Client: What are the two sequences?

Consultant: The target is a metal-binding protein from Photobacterium, possibly one domain of it: MNTFHAHDILNLLIESDTPYTLATLKTEVVDKFGADATFYTCKLKDLSIEQLLQFFVEKNKVTINDDIVTANIANMCHH
The binder is a nanobody, and its starting design is: QVKLQESGGGLVQPGGSLRLSCASSVPLSSFVIMGWYRQAPGKQRELVAGILGRTDPFYADSVKGRFTISRDDAKNTVFLQMNSLTTEDTAVYYCNAIRQSGGLTERYWGQGTQVTVSS

Predicted complex (target, then binder):
Amino acid sequence: MNTFHAHDILNLLIESDTPYTLATLKTEVVDKFGADATFYTCKLKDLSIEQLLQFFVEKNKVTINDDIVTANIANMCHH
Amino acid sequence: QVKLQESGGGLVQPGGSLRLSCASSVPLSSFVIMGWYRQAPGKQRELVAGILGRTDPFYADSVKGRFTISRDDAKNTVFLQMNSLTTEDTAVYYCNAIRQSGGLTERYWGQGTQVTVSS
């Protein structure tokens, strides 16, 4: 169906002026990308938003603290 | 010291059910992700199910609709309800938890519990 690059979610987090909770992030992802959206990386495909966030947590690209989701800018690759 | 202890594994016939438990030595709220992985002989360890944050479960495609992950924070325990089991579900099942603290991501594993689905 609709599939998007994982970096689109990181950009959403980076570009937001207000912090997202897990709930508000998932709502925004549905609004922007669709309820059935999947995500891909260089090595992984067909990830749900929850599976993508798990991948980001494992790679320390995202921190989740008290349900607040934050992108770790220092751990991002710009190239 | 974080310790995870699985229980509830065993032998079951195809079509049967099992419920796995994973007791944590620390409050579940200290983890950002809790979940279950499994490893069959000769295969890589694979994700089965997880909970992101407090309430957001996710599942591998092979188990959706058959398995349910849940947590009981008062008991510091995560559960995996496994229904409609097939021989392909035979594996050692591992509890897993991820904590983020001080800019570090730490992963913890239990010792595993054997699940065998056989006639």
């Amino acid at each position: 169906m609709n599939t998007f690059h994982a970096h689109d979610i990181l950009n959403l987090l980076i570009e937001s002026d207000t912090p997202y909770t897990l709930a508000t992030l998932k709502t925004e992802v549905v609004d922007k990308f669709g309820a059935d959206a999947t995500f891909y990386t260089c090595k992984l495909k067909d990830l749900s938003i929850e599976q993508l966030l798990q991948f980001f947590v494992e790679k320390n690209k995202v921190t989740i603290n008290d349900d607040i989701v934050t992108a770790n800018i220092a751990n991002m690759c710009h190239h | 010291q974080v310790k995870l202890q699985e229980s509830g594994g065993g032998l079951v016939q195809p079509g049967g059910s099992l419920r796995l438990s994973c007791a944590s030595s620390v409050p579940l709220s200290s983890f950002v992700i809790m979940g279950w992985y499994r490893q069959a002989p000769g295969k890589q360890r694979e994700l089965v199910a997880g909970i992101l944050g407090r309430t957001d479960p996710f599942y591998a495609d092979s188990v959706k609709g058959r398995f349910t992950i849940s947590r009981d924070d008062a008991k510091n325990t995560v559960f995996l309800q496994m229904n409609s089991l097939t021989t392909e579900d035979t594996a050692v099942y591992y509890c897993n938890a991820i904590r983020q603290s001080g800019g570090l991501t730490e992963r913890y594993w239990g010792q595993g519990t054997q699940v065998t689905v056989s006639s």

Client: Where does the nanobody sit on the target, and how firm is the evidence?

Consultant: It covers a helical face with target residues Leu22, Glu50, Gln51, Leu53, Gln54, Val57 and Glu58, then strand residues Val62, Thr63 and Ile64, plus loop residues Asn60 and Asp67. That surface mixes greasy, polar and acidic groups. Residues are numbered sequentially along each chain. All structures and outcomes discussed here come from a prediction model, not from laboratory measurement.

Client: The first trial edits Ile33 to Met in CDR1 and Pro57 to Lys in CDR2. How does the pair fare?

Consultant: It is inferior by the score, so the starting design remains the best design so far. Ile33 rests on the target's Gln54 and Val57; Met33 keeps Gln54 but trades Val57 for Glu58. Residue 57 has no steady target contact either way. Swapping a greasy partner for an acidic one may suit Met poorly, but the trial can't separate the two edits.

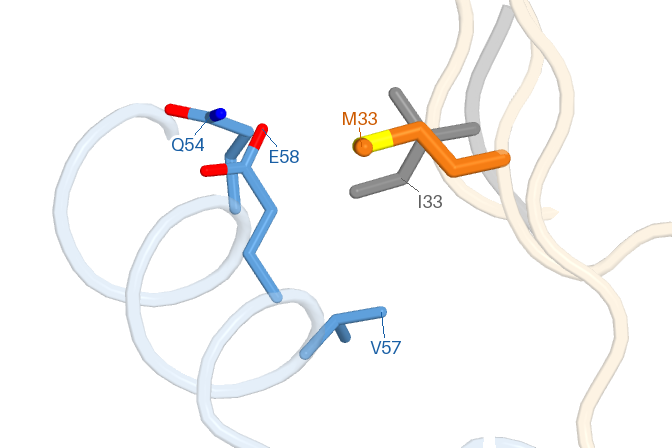
Ile33 to Met beside the target's Gln54, Val57 and Glu58, with the old side chain gray, the new one orange and target residues blue. These views use one predicted model apiece and draw its polar contacts as dashes; the text follows the consensus of the predictions, so the two can differ.

Client: Next come Val32 to Leu in CDR1 and Phe58 to Tyr in CDR2. Do they help?

Consultant: Computed binding stays about level, and the edits are not carried forward. Leu32 makes fuller contact with the target's Val57 and Ile64 than Val32 does. Tyr58 keeps Phe58's contacts with Glu50 and Gln54, reaches Gln51 and adds a hydrogen bond to Gln54. Meanwhile the binder's Leu52 loses Ile64, which perhaps offsets the gains.

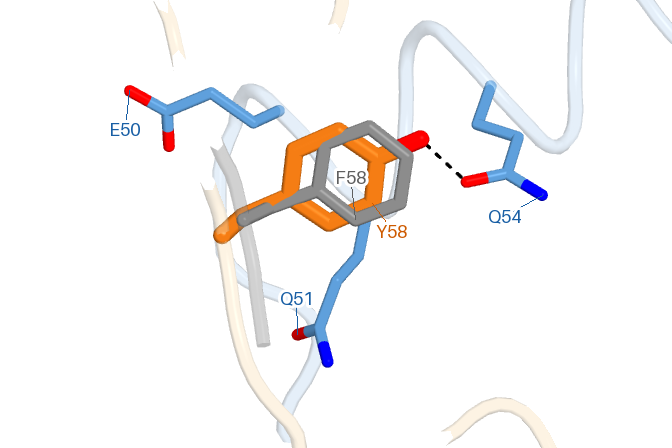
Phe58 to Tyr beside the target's Glu50, Gln51 and Gln54.

Client: The following trial edits Ile33 to Thr in CDR1 and Arg107 to Gln in CDR3. What happens?

Consultant: The pair is predicted to strengthen binding and becomes the best design so far. Thr33 still touches Gln54 and Val57, as Ile33 does. Gln107 gives up Arg107's salt bridge with the target's Glu58 and keeps only a slight contact there. Phe58 now also reaches Gln51, and Ile98 reaches Val57, while Gln100 loses Val57. The charge pair is evidently dispensable in the model, though the credit can't be divided between the edits.

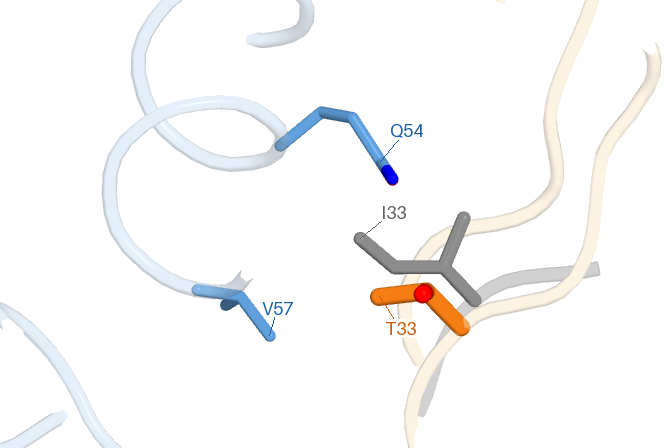
Ile33 to Thr beside the target's Gln54 and Val57.

Client: On that design, Leu52 becomes Arg in CDR2 and Gln100 becomes Lys in CDR3. What is the result?

Consultant: Computed binding goes down sharply, and both edits are dropped. Leu52 nestles against the target's Leu22, Glu50 and Leu53. Gln100 touches Thr63, and its side chain hydrogen-bonds to the backbone of Val62 and Ile64. The model finds no reliable placement for the variant, so its new contacts can't be read. Putting a charge where Leu52 meets greasy residues is a likely part of the trouble.

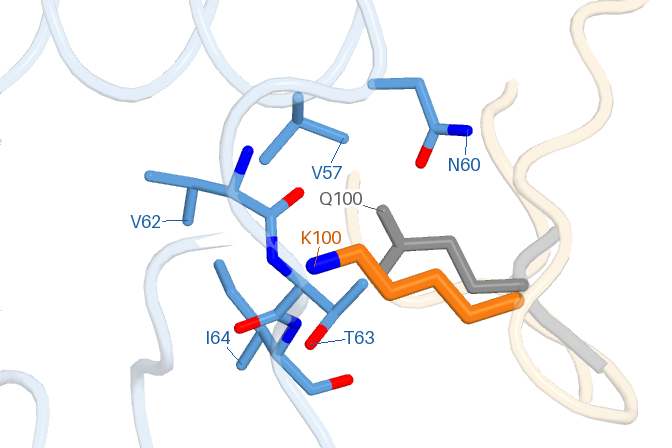
Gln100 to Lys, with the variant laid onto the earlier design's pose, near the target's Val57, Asn60, Val62, Thr63 and Ile64.

Client: Now two CDR2 edits: Leu52 to Ile and Phe58 to Trp. Better or worse?

Consultant: Worse by the score, so the best design so far stands. Ile52 keeps Leu22 and Glu50 but loses Leu53. Trp58 holds the same three residues as Phe58, namely Glu50, Gln51 and Gln54, and the binder's framework Leu47 gains contact with Gln54. The lost Leu53 contact may matter, but the bulkier Trp could equally be at fault.

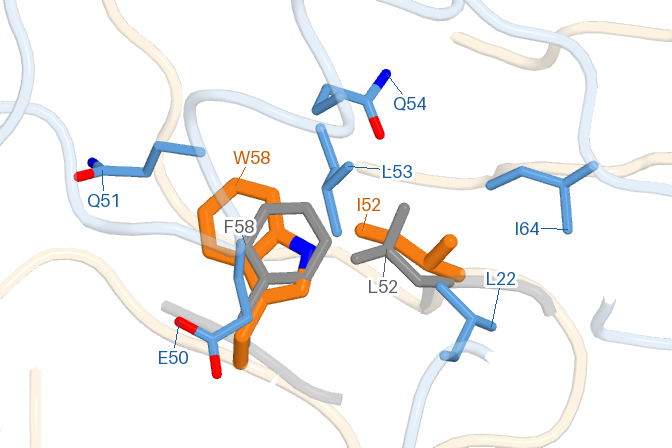
Leu52 to Ile and Phe58 to Trp beside the target's Leu22, Glu50, Gln51, Leu53, Gln54 and Ile64.

Client: What about Phe58 to Ile in CDR2 together with Ile98 to Val in CDR3?

Consultant: This pair is expected to hurt badly, and neither edit is kept. Phe58 covers Glu50, Gln51 and Gln54, while Ile98 touches Val57 and Glu58. The variant has no dependable predicted pose to compare. Both edits shrink a side chain, so lost coverage is a plausible cause, with the blame shared.

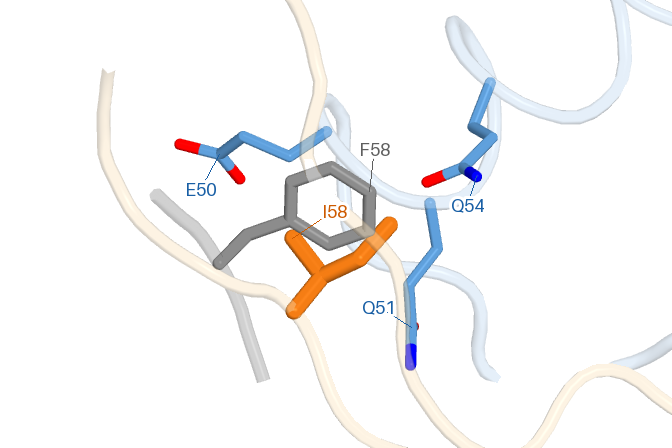
Phe58 to Ile beside the target's Glu50, Gln51 and Gln54.

Client: A single edit follows: Gly103 to Asp in CDR3. Does it change anything?

Consultant: Hardly: the score is about the same, and Gly103 stays. Both Gly103 and Asp103 make only a slight contact with the target's Asn60. An added negative charge seems to find neither a strong partner nor a serious clash here.

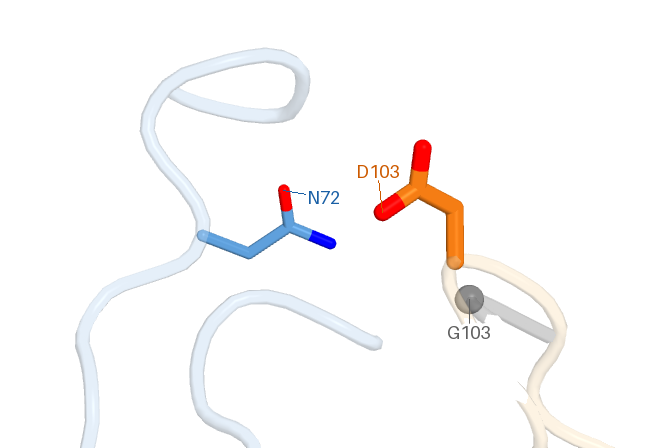
Gly103 to Asp, with the target's Asn72 drawn nearby.

Client: And Leu52 to Thr in CDR2, tried alone?

Consultant: Binding is predicted to weaken greatly, leaving the best design so far unchanged. Leu52 sits against Leu22, Glu50 and Leu53; with Thr52 the model no longer gives a trustworthy pose. Thr is smaller and more polar, which probably suits this partly greasy spot less well. With no other edit present, the loss belongs to this one.

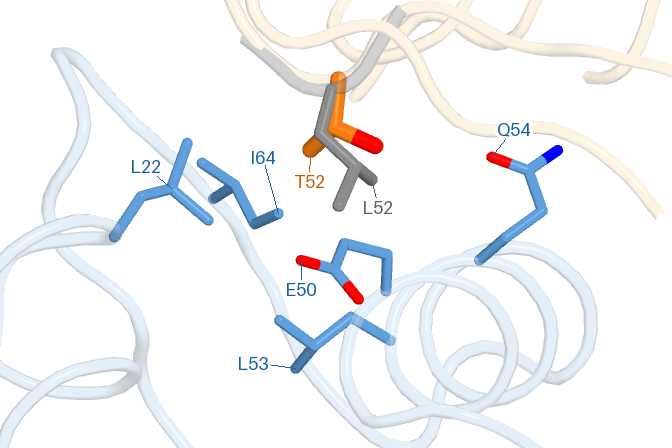
Leu52 to Thr beside the target's Leu22, Glu50, Leu53, Gln54 and Ile64.

Client: The next pair is Met34 to Leu in CDR1 and Asp56 to Thr in CDR2. How does it do?

Consultant: It is superior by the score and becomes the best design so far, carrying Thr33 and Gln107 along. Residue 34 has no steady target contact before or after. Asp56 forms a salt bridge with the target's Lys26; Thr56 gives that up for slight contact with Leu22 and Glu50. Elsewhere, Leu52 gains Gln54, and Arg54's backbone hydrogen-bonds to Asp67. Removing a negative charge near acidic Glu50 may help, but Leu34 could also contribute.

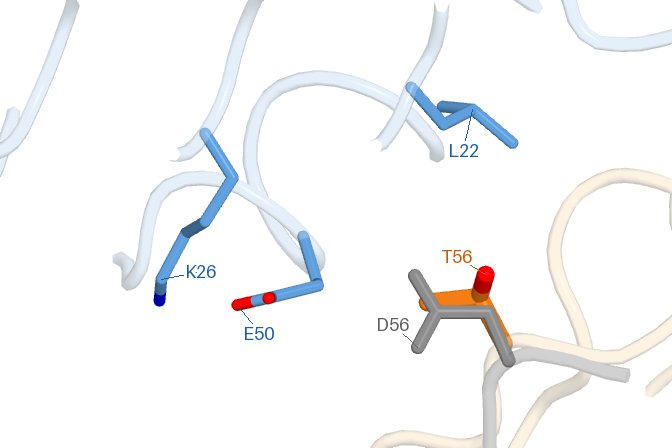
Asp56 to Thr beside the target's Leu22, Lys26 and Glu50.

Client: Then Thr105 to Ser in CDR3, a small edit. Does it register?

Consultant: Not noticeably: computed binding is about the same, and Thr105 is retained. Thr105 touches Asn60 and hydrogen-bonds to it. Ser105 instead hydrogen-bonds to the backbone of Val57. Both side chains carry a hydroxyl, so one polar contact may simply stand in for another.

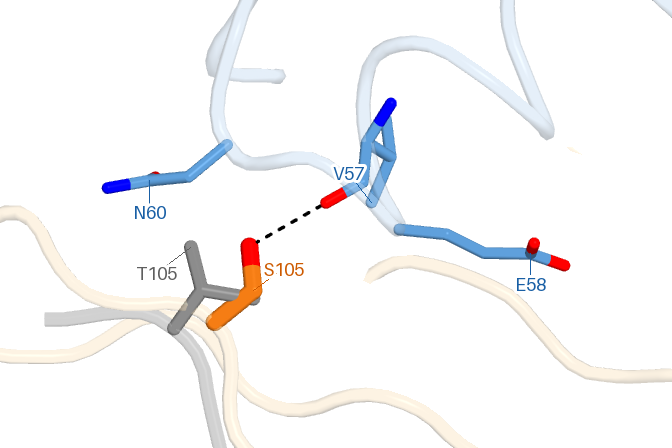
Thr105 to Ser beside the target's Val57, Glu58 and Asn60.

Client: What if Thr33 becomes Asn in CDR1 while Phe58 becomes Ile in CDR2?

Consultant: The variant is far inferior by the score and is set aside. Asn33 keeps Val57 and turns its contact with Gln54 into a hydrogen bond. Ile58 keeps Glu50 and Gln54 but loses Gln51. Leu52 gains Ile64, yet Arg54's backbone bond to Asp67 disappears. Losing the aromatic ring may weigh more than the new hydrogen bond, although the edits are not separated.

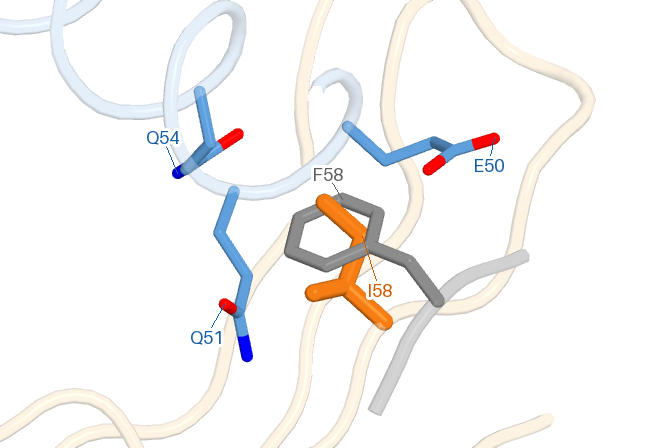
Phe58 to Ile beside the target's Glu50, Gln51 and Gln54, in the variant that also carries Asn33.

Client: Phe58 to Ile comes up again, now with Thr105 to Leu in CDR3. Same question.

Consultant: A large drop in computed binding, so the best design so far holds. Ile58 this time touches all three of Phe58's partners, so a contact list alone doesn't explain the fall. Leu105 touches Glu58 and Asn60 but can't replace Thr105's side-chain hydrogen bond to Asn60; Gln100 picks up a bond to Asn60 instead. Greasy Leu beside polar groups may be part of the problem.

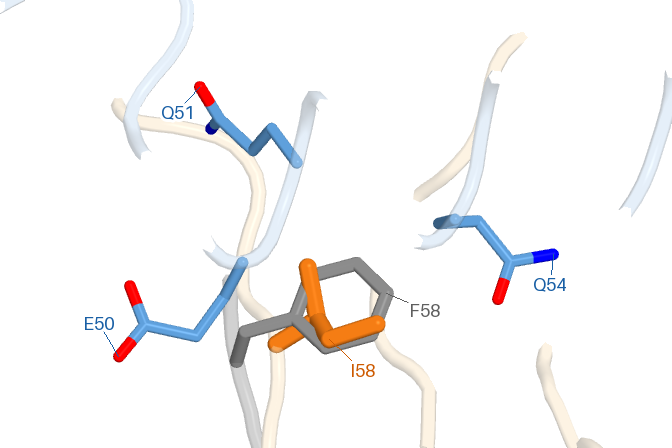
Phe58 to Ile beside the target's Glu50, Gln51 and Gln54, in the variant that also carries Leu105.

Client: Next is Gly53 to Lys in CDR2, on its own. What does it do?

Consultant: It is expected to hurt a great deal, and Gly53 remains. Gly53 only grazes Leu22, Ile64 and Asp67, and Lys53 has no steady contact at all. The neighbors shift too: Leu52 loses Gln54 and Arg54 loses its backbone bond to Asp67, while Leu47 gains Gln54. A long, charged side chain probably doesn't fit where Gly leaves room.

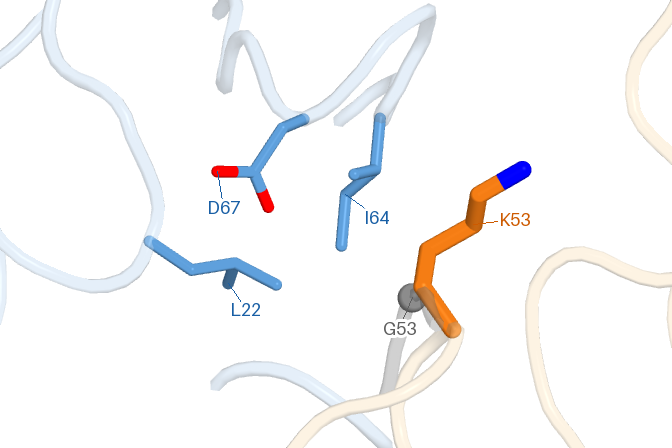
Gly53 to Lys beside the target's Leu22, Ile64 and Asp67.

Client: Can Ile98 in CDR3 be enlarged to Tyr?

Consultant: Not profitably: binding is predicted to weaken, and Ile98 stays. Tyr98 keeps Val57 and Glu58 and adds Gln54. Thr33 gains a hydrogen bond to Gln54, and Thr105 gains contact with Val57, including a bond to its backbone. The visible loss is framework Tyr37's hydrogen bond to Glu58. More contacts don't bring a better result here, and the list doesn't clearly say why.

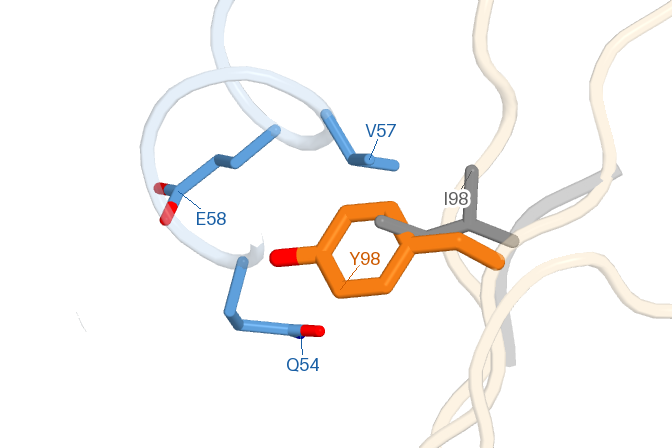
Ile98 to Tyr beside the target's Gln54, Val57 and Glu58.

Client: Then Leu52 to Phe in CDR2 and Thr105 to Asn in CDR3. Where does that land?

Consultant: Far below the best design so far, which is kept. Phe52 holds Leu22, Glu50, Leu53 and Gln54 and adds Ile64. Asn105 stays against Asn60 but redirects its hydrogen bonding to the backbone of Val57 and Glu58. Arg54's backbone bond to Asp67 and Phe58's contact with Gln51 are lost. Phe52's extra bulk may disturb its neighbors, but Asn105 could share the blame.

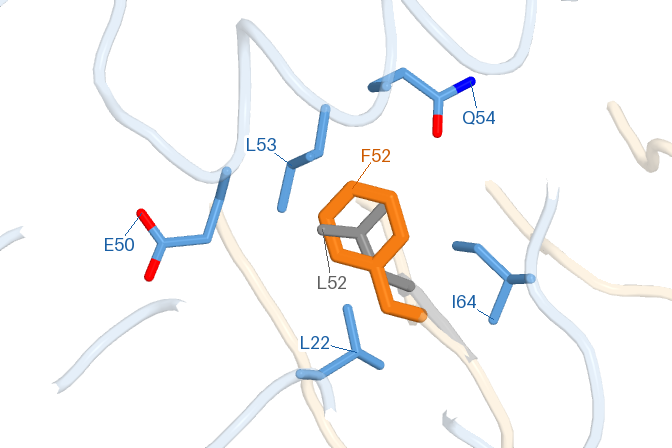
Leu52 to Phe beside the target's Leu22, Glu50, Leu53, Gln54 and Ile64.

Client: Phe58 to Leu is tried alone. Does that swap work?

Consultant: It is inferior by the score, and Phe58 is retained. Leu58 keeps Glu50 but loses Gln51 and Gln54. Leu47 gains Gln54, and Tyr59's backbone hydrogen-bonds to Gln51, without making up the difference. A smaller side chain lacking an aromatic ring likely covers this patch less well.

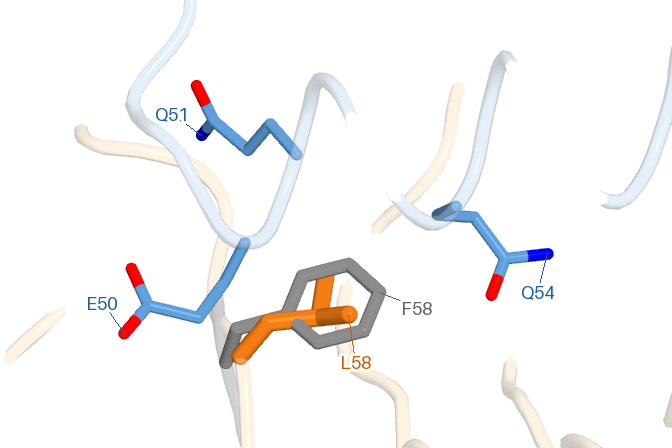
Phe58 to Leu beside the target's Glu50, Gln51 and Gln54.

Client: What about Leu52 to Ser in CDR2?

Consultant: Computed binding falls steeply, and the edit is rejected. Leu52 contacts Leu22, Glu50, Leu53 and Gln54, whereas the Ser52 variant has no pose the model trusts. Ser is small and polar, so it probably leaves the greasy part of this site uncovered.

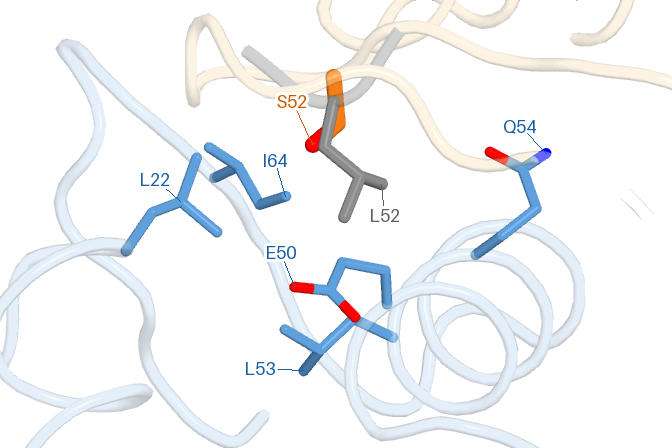
Leu52 to Ser, with the variant laid onto the earlier design's pose, near the target's Leu22, Glu50, Leu53, Gln54 and Ile64.

Client: And Phe58 to Arg, which could in principle pair with Glu50?

Consultant: Despite that possibility, it is predicted to weaken binding severely, so Phe58 stays. Phe58 spans Glu50, Gln51 and Gln54; with Arg58 no reliable arrangement emerges. The chance of a charge pair apparently doesn't compensate for losing the aromatic side chain.

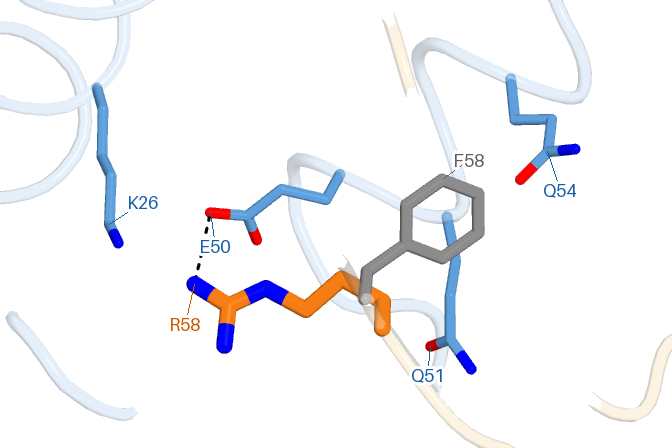
Phe58 to Arg near the target's Lys26, Glu50, Gln51 and Gln54.

Client: Pro57 to Thr in CDR2 is next, as a lone edit. What is its effect?

Consultant: It is expected to help, and it becomes the best design so far. Neither Pro57 nor Thr57 has a steady target contact. Leu47 gains Gln54, but that same gain appears in several losing variants, so it is weak as an explanation. Pro restricts the backbone more than Thr does, so an indirect effect on the loop is possible; the contacts don't settle it.

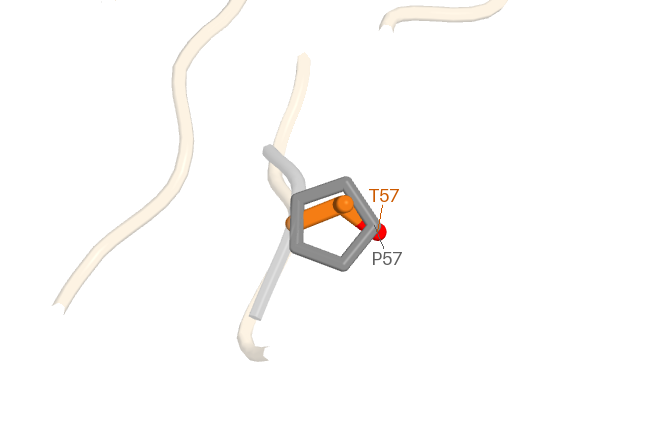
Pro57 to Thr, with no target residue close enough to be drawn.

Client: Which design is best overall, then?

Consultant: The one just described, carrying Thr33, Leu34, Thr56, Thr57 and Gln107. It is far superior to the starting design by the score, and its predicted interface is confident: QVKLQESGGGLVQPGGSLRLSCASSVPLSSFVTLGWYRQAPGKQRELVAGILGRTTTFYADSVKGRFTISRDDAKNTVFLQMNSLTTEDTAVYYCNAIRQSGGLTEQYWGQGTQVTVSS

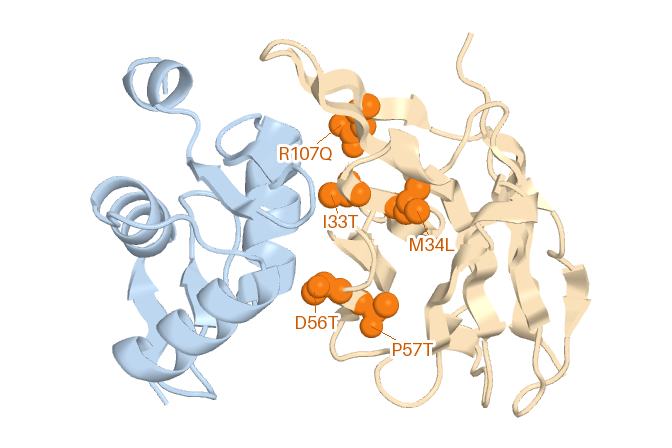
The whole final complex, with the target pale blue, the binder pale orange and the side chains that differ from the start shown as orange spheres.

Client: What does this target want from a binder?

Consultant: The predictions favor Leu at binder position 52, against Leu22, Glu50, Leu53 and Gln54. Thr and Ser each fail there alone; Arg, Ile and Phe appear only in losing pairs. Position 58 favors an aromatic side chain over Glu50, Gln51 and Gln54. Leu and Arg lose alone, Ile loses in every pairing, Tyr holds level alongside Leu32, and Trp loses alongside Ile52.

Client: And the other positions?

Consultant: Keep Gly53 small, since Lys there is costly. Ile98 suits Val57 and Glu58 better than Tyr does, while Val is tested only in a losing pair. Small, polar Thr33 fits by Gln54 and Val57, though its benefit arrives together with Gln107. At position 105, a small hydroxyl side chain works, as Thr or Ser; Leu and Asn lose in company. Gln100 reaches the strand backbone at Val62 and Ile64, but its only replacement, Lys, is tried beside Arg52, so its importance is likely rather than shown.

Client: What should a designer avoid?

Consultant: The predictions disfavor charged or small polar side chains at position 52, and charge at 53 or 58. They also warn against chasing salt bridges or contact totals: the pairs that give up the bridges to Glu58 and Lys26 both improve, and Tyr98 gains contacts yet loses ground. Finally, residues away from the interface deserve attention, because Thr57 helps without touching the target.